Side-chain swaps in a minibinder for a bacterial NifU homolog

The target, a bacterial NifU homolog involved in Fe-S cluster formation: MALSDDEFEALVQQLQQNSFSDARDAYGDKGFERWRNPRYHEPLAEPDGSSFLRGSCGDSIGISLTFRDNRVKQAAYRTDGCASSTLCGSFTAELAVGKTPEELFALTADDVLDAIGRFPREDRHCATLAIKALQHAVQEYQLHRGMPSNNTVPPLRTKQ

The starting 75-residue minibinder: QPPIYYLDFGNPKIARRAAKILLKFLEKAGDVSEESVYEVAERVIKRFASKGFISEEAVKRKVNKLYREVLKLIQ

A model of the two together, with the target as the first chain:
């Protein structure tokens, strides 16, 4: 090994200290706290709708939802990406709880960014990706809900 | 021991800074071979990925990115 265990731990601590400063500068106190302690990251066992989308940046965001009485009961996100995608996924899941499909389709990338607060301009596409992932999860729920009945909720998108 | 948080190597500024720090540690240890750069980069990414939230494929992409950033500094 090129570094001893002590040398490696010192490297990790220095990287972590710089990571804290970078995250606080980029995301402010609210975003920094969520980055340190992500909420809505626990997988849902049997989601009523789910999605996993890959953005042009190479990062991916997924949203999973359960519904009760046509309102989101539980929401979860997943990502294989950066802090920006983590924040966008987590806050999008938070905004989704308690909402109907109509309310969910009305959510925008700006709503996610406003919930986070401070956010790097170059990463704003992550909020768009998270909203698209949410919409796909809602569409899956609506499709399954509508299949055994005569009522079909129109899709928001004609192409995936 | 202090908690380890996800390191954002998707941000080019953060990736370059991490590479500079990594290289300084390798220089002090006296081993800046490409094998050692890759080995340490992999240990770093895996240590930060221990939060359990990224795929093995994403880990490989991030390892390669950090590795290449370090090699740029050597060249």
């Amino acid at each position: 090994m090129a570094l001893s265990d002590d040398e490696f731990e010192a490297l990790v601590q220095q990287l972590q200290q710089n990571s804290f400063s970078d995250a606080r500068d980029a995301y402010g106190d609210k975003g920094f706290e969520r980055w340190r302690n992500p909420r809505y990251h626990e997988p849902l066992a049997e989601p009523d709708g789910s999605s996993f989308l890959r953005g042009s940046c190479g990062d991916s965001i997924g949203i999973s939802l359960t519904f009760r009485d046509n309102r989101v009961k539980q929401a979860a996100y997943r990502t294989d990406g950066c802090a920006s995608s983590t924040l966008c996924g987590s806050f999008t899941a938070e905004l989704a709880v308690g909402k109907t499909p109509e309310e969910l389709f009305a959510l925008t990338a700006d709503d996610v960014l406003d919930a986070i607060g401070r956010f790097p301009r170059e990463d704003r596409h992550c909020a768009t990706l998270a909203i698209k992932a949410l919409q796909h999860a809602v569409q899956e729920y609506q499709l399954h809900r509508g299949m055994p009945s005569n009522n079909t909720v129109p899709p928001l998108r004609t192409k995936q | 021991q202090p908690p380890i948080y996800y390191l954002d190597f998707g941000n080019p500024k953060i990736a370059r800074r991490a590479a500079k720090i990594l290289l300084k540690f390798l220089e002090k240890a006296g081993d800046v071979s490409e094998e050692s750069v890759y080995e340490v980069a992999e240990r770093v990414i895996k240590r930060f990925a221990s939060k359990g939230f990224i795929s093995e494929e994403a880990v490989k992409r991030k390892v390669n990115k950090l590795y290449r950033e370090v090699l740029k500094l050597i060249q």

The site ran along the target's N-terminal region, from hydrophobic Leu3, Phe8, Leu11 and Leu15 to polar Asn18 and Asp22. The binder's first two helices covered this stretch, while its loops and third helix reached target Trp35, Asp80 and Ala83. Every structure and outcome here was computed, and none was confirmed by experiment. Each variant was built on the baseline, the best design up to that point.

1. Ala18 to Lys replaced a residue in the binder's first helix that only grazed target Leu15. The variant was expected to bind more strongly than the start and became the baseline. Lysine packed against target Leu15 and Ser19, hydrogen-bonded to Asn18 and formed a salt bridge with Asp22. Its long carbon stem and charged tip probably suited this border between greasy and polar surface.

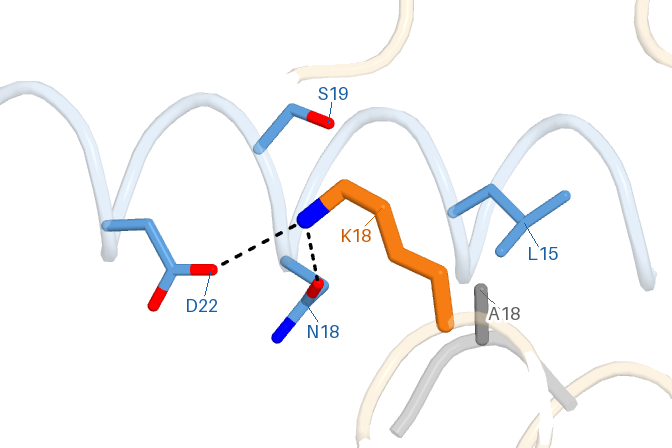
Binder Ala18 to Lys, with the old side chain gray, the new one orange, and target Leu15, Asn18, Ser19 and Asp22 blue. Only one of the repeated predictions is pictured each time, with dashes for its possible hydrogen bonds; some don't hold up in repeat predictions, and the text doesn't count them.

2. Lys18 to Pro came with Phe25 to Tyr, where the ring lay against target Ala10, Leu11 and Gln14. Judged against the baseline, the predicted hold was looser. Tyrosine added hydrogen bonds to target Ala10 and Gln14, but proline lost lysine's polar contacts and may have strained the helix.

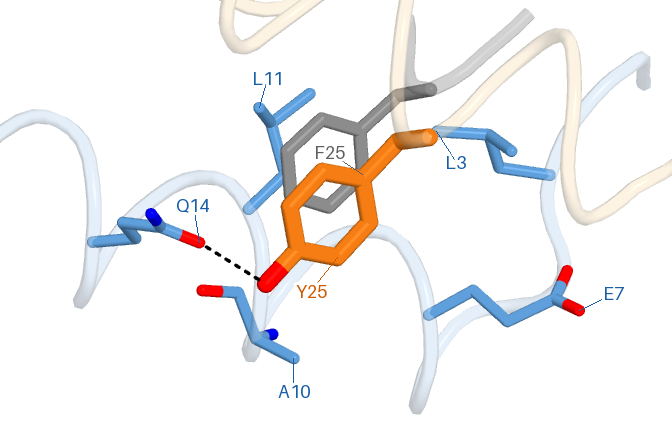
Binder Phe25 to Tyr beside target Leu3, Glu7, Ala10, Leu11 and Gln14.

3. Val44 to Leu enlarged a second-helix residue nestled against target Phe8, Leu11 and Leu15. The variant ranked below the baseline for predicted binding. Leucine kept only target Phe8, and binder Phe48 lost target Leu15, suggesting that valine's compact shape fitted better.

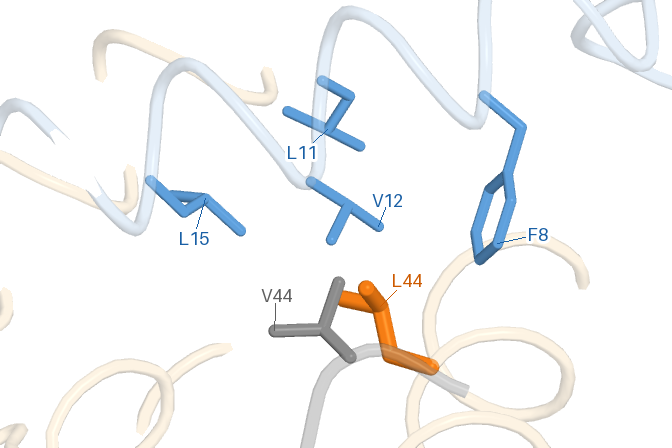
Binder Val44 to Leu beside target Phe8, Leu11, Val12 and Leu15.

4. Ile21 to Asn, at a position touching target Gln14, Leu15 and Asn18, was paired with Val44 to Phe. Together they were predicted to make a far poorer binder. Asparagine kept only target Leu15, phenylalanine missed target Leu11, and binder Lys18 lost target Leu15 and Asn18. Added polarity and bulk may both have disturbed the hydrophobic patch.

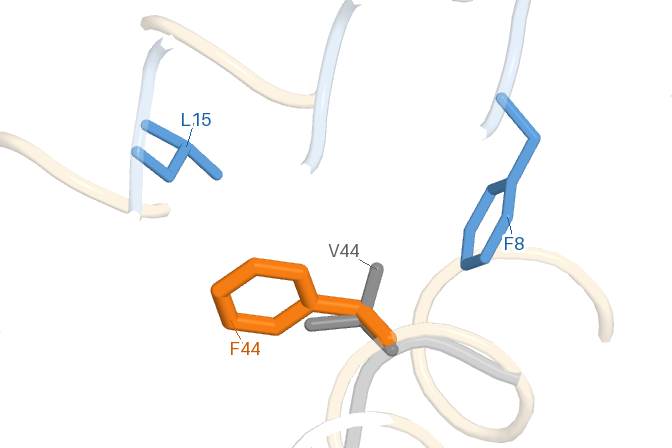
Binder Val44 to Phe near target Phe8 and Leu15, with the old binder overlaid on the new pose.

5. Lys18 to Thr and Val44 to Ile changed the partners of target Asp22 and Phe8, respectively. The modelled interaction suffered. Isoleucine preserved valine's contacts, whereas threonine reached only target Leu15. The missing polar bonds seemed the likelier cause, though neither swap was tested alone.

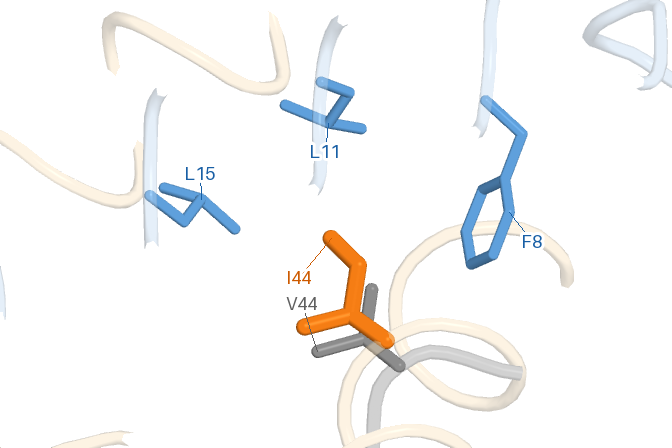
Binder Val44 to Ile beside target Phe8, Leu11 and Leu15.

6. Arg17 to Leu replaced the first helix's other salt-bridge partner for target Asp22. With leucine swapped in, predicted binding ended up weaker. The new side chain merely brushed target Asn18 and Asp22, presumably lacking the reach and charge to engage them.

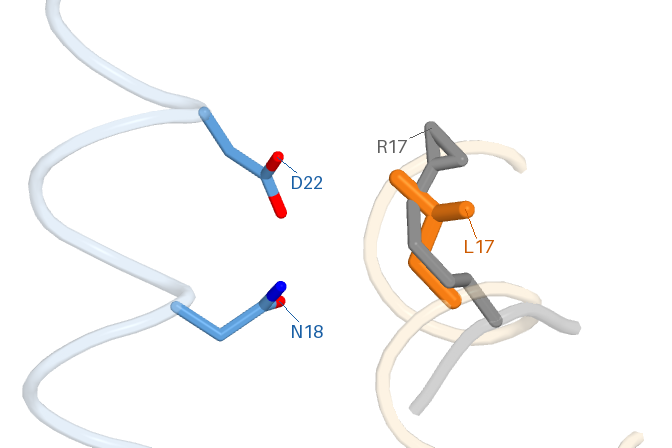
Binder Arg17 to Leu near target Asn18 and Asp22.

7. Lys18 to Leu was combined with Val40 to Asn, where valine rested on target Leu3. The variant was expected to bind more weakly than the baseline. Asparagine hydrogen-bonded to the target backbone at Met1 and Leu3, while leucine kept only target Leu15. The new bonds apparently could not offset the losses, which included lysine's salt bridge.

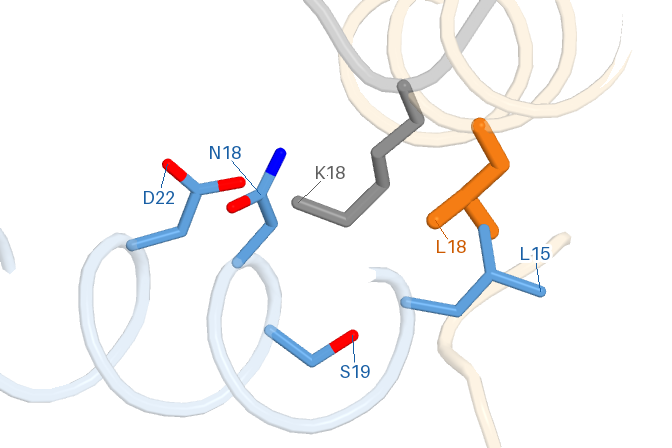
Binder Lys18 to Leu beside target Leu15, Asn18, Ser19 and Asp22.

8. Arg43 to Ile removed a second-helix side chain that touched target Met1 and Phe8, bonded to Leu3's backbone and paired with Asp5. The computed hold was looser than the baseline's. Isoleucine retained only target Phe8 and the binder shifted, suggesting that arginine had anchored it to the target's N-terminus.

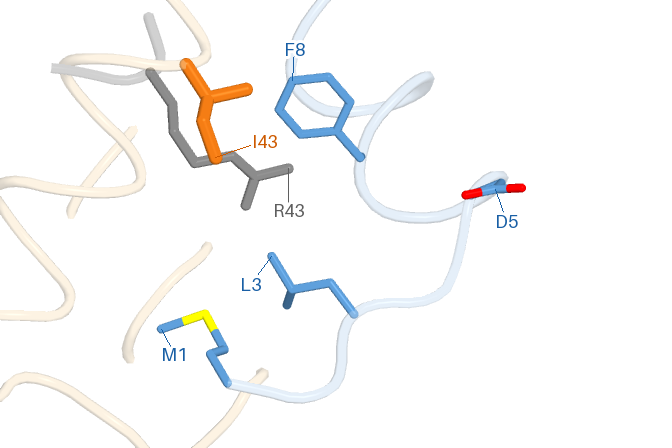
Binder Arg43 to Ile near target Met1, Leu3, Asp5 and Phe8.

9. Arg17 to Phe came with Lys62 to Gln in the third helix. The old residues bonded to target Asp22 and the backbone of Asp80, respectively. Benchmarked against the baseline, the pair ranked lower for predicted binding. Phenylalanine leaned on target Asn18, and glutamine skimmed target Cys82. Losing either polar link could have been responsible.

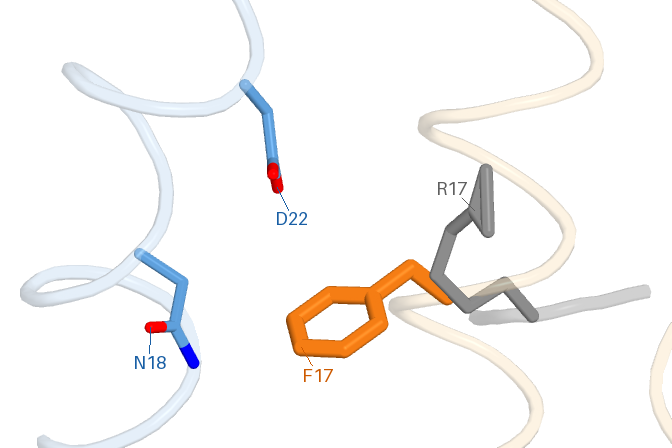
Binder Arg17 to Phe near target Asn18 and Asp22.

10. Tyr5 to Gln altered the binder's N-terminal loop where it met target Gln16 and Phe20. The swap was predicted to leave binding about unchanged and was not kept. Glutamine settled against target Trp35 and bonded to its backbone, perhaps an even trade.

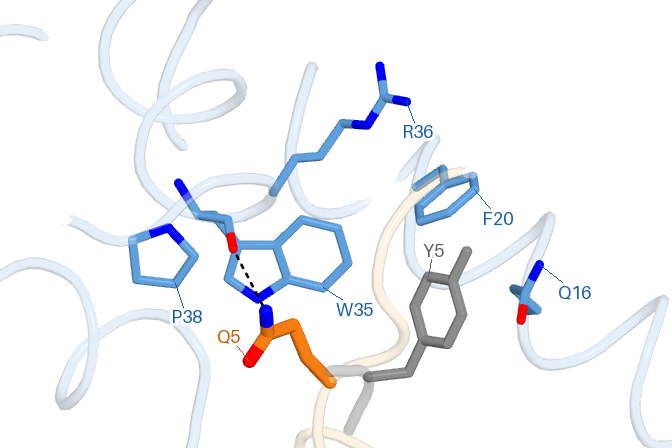
Binder Tyr5 to Gln near target Gln16, Phe20, Trp35, Arg36 and Pro38.

11. Arg17 to Tyr put a hydroxyl-bearing ring where arginine paired with target Asp22. The computed interaction suffered. Tyrosine lay against target Asn18 with no salt bridge. Alongside the leucine and phenylalanine results, this pointed to a need for positive charge.

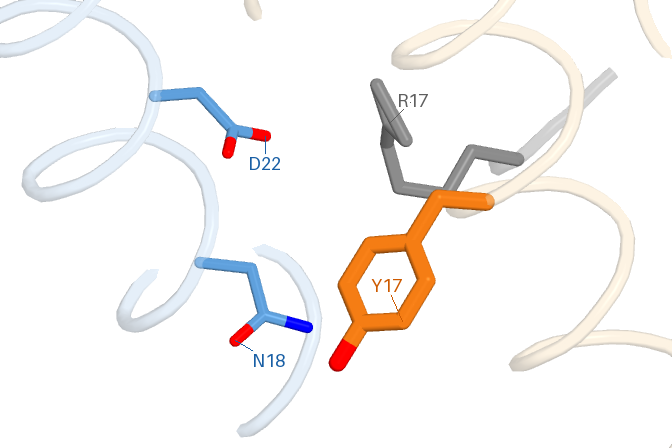
Binder Arg17 to Tyr near target Asn18 and Asp22.

12. Lys18 to Val shortened the side chain spanning target Leu15, Asn18, Ser19 and Asp22. With valine in place, the design was modelled as a weaker binder. Of those target residues, it reached only Leu15. This single swap suggested that hydrophobic contact could not replace lysine's polar tip.

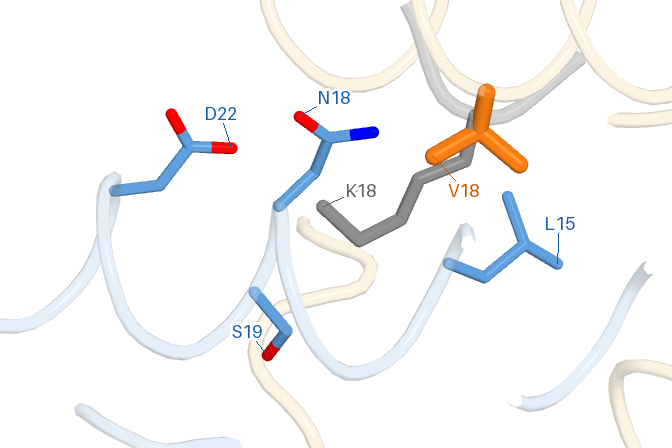
Binder Lys18 to Val beside target Leu15, Asn18, Ser19 and Asp22.

13. Tyr6 to Phe, against target Trp35, accompanied Arg47 to Tyr, where arginine touched target Phe8 and Val12 and paired with Glu9. The variant was expected to show weaker binding than the baseline. Phenylalanine moved to target Leu15. Binder Tyr47 kept arginine's packing but lost the salt bridge, a plausible cause of the decline.

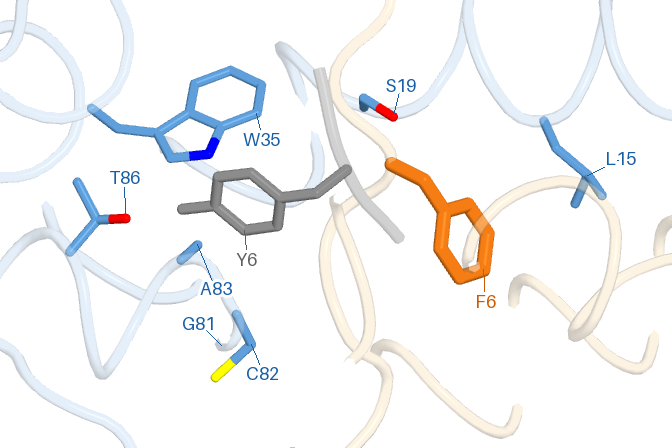
Binder Tyr6 to Phe among target residues including Leu15, Ser19 and Trp35.

14. Asp8 to Leu and Phe53 to Glu changed two binder loops. Aspartate sat against target Ala83, while phenylalanine scarcely reached target His41 and Thr79. The predicted hold was firmer, and both swaps entered the baseline. Leucine packed against target Cys82 and made a backbone-to-backbone hydrogen bond with Ala83, while glutamate only grazed target His41. Binder Pro2, Tyr5 and Tyr6 also gained contacts. A better-seated N-terminal loop may explain the gain, but neither swap was isolated.

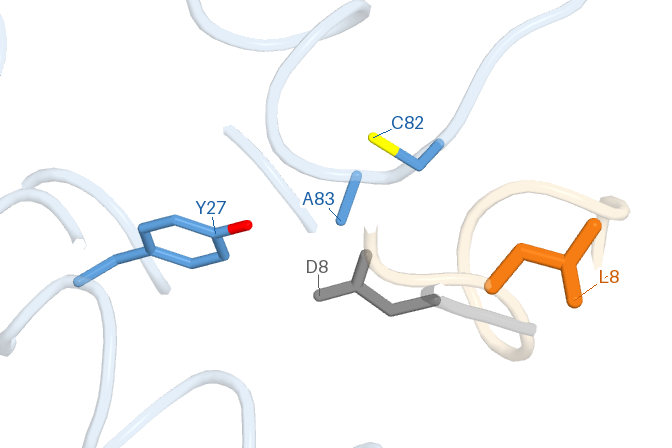
Binder Asp8 to Leu beside target Tyr27, Cys82 and Ala83.

15. Val40 to Tyr came with Lys62 to Arg. Valine touched target Leu3, and lysine now linked target Asp59 and the backbone of Asp80. The variant ranked below the new baseline for predicted binding. Tyrosine added contacts with target Ala2, Leu3 and Phe8, but arginine lost both of lysine's links. The binder's N-terminal loop also shed contacts, and these losses probably outweighed the gains.

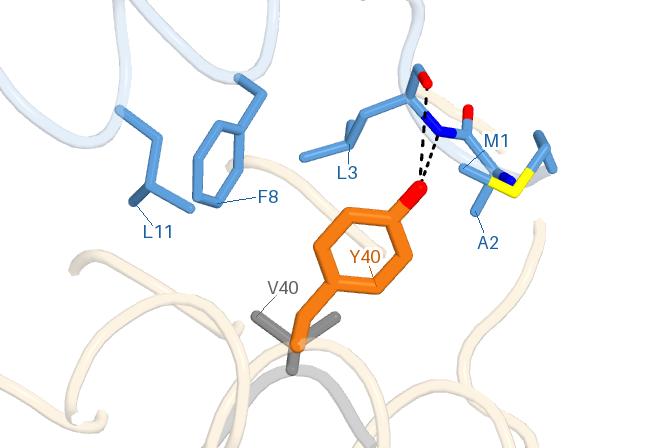
Binder Val40 to Tyr near target Met1, Ala2, Leu3, Phe8 and Leu11.

16. Tyr6 to Phe, alone this time, changed a residue that touched target Phe20 and Trp35 and hydrogen-bonded to Ser19 and Arg36. Binding was predicted to stay about the same, so the baseline stood. Phenylalanine kept the ring contacts and its backbone bond to target Ser19, and packed against target Arg36. The hydroxyl therefore seemed dispensable.

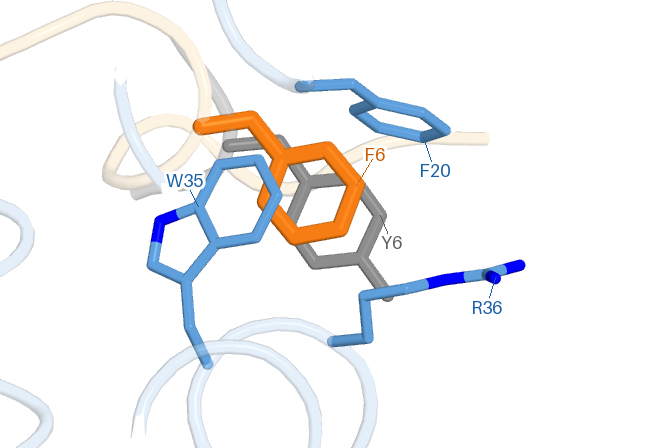
Binder Tyr6 to Phe beside target Phe20, Trp35 and Arg36.

The best design carried Ala18 to Lys, Asp8 to Leu and Phe53 to Glu. It ranked far above the start for predicted binding, and its interface was modelled with confidence.

Its sequence: QPPIYYLLFGNPKIARRKAKILLKFLEKAGDVSEESVYEVAERVIKRFASKGEISEEAVKRKVNKLYREVLKLIQ

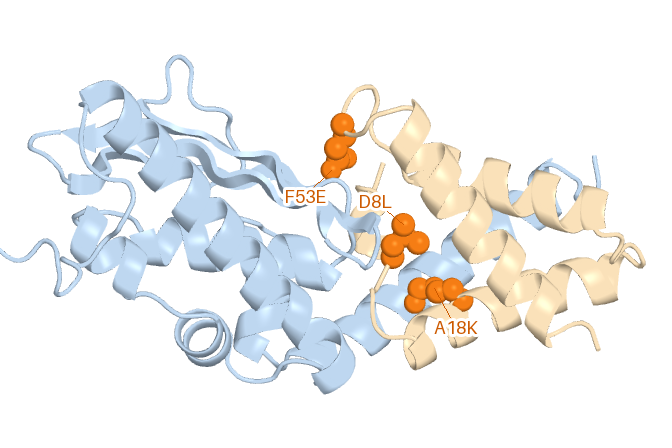
The final complex, with the target pale blue, the binder pale orange and side chains changed from the start as orange spheres.

The predictions favored a close-fitting hydrophobic centre bordered by positive charge. Binder Ile21, Phe25, Val40, Val44 and Phe48 covered the target's greasy strip from Leu3 to Leu15, with compact valine preferred at binder position 44. Around them, binder Arg17 and Lys18 paired with target Asp22, Arg43 with target Asp5, Arg47 with target Glu9, and Lys62 with target Asp59. Single swaps supported the first three of these basic residues most directly.

In the binder's loops, the predictions favored Leu8 and Glu53 as a pair, and tolerated glutamine at position 5 or phenylalanine at 6. They argued against enlarging binder Val44, trading salt bridges for uncharged side chains, and assuming that a new hydrogen bond would make up for contacts lost elsewhere.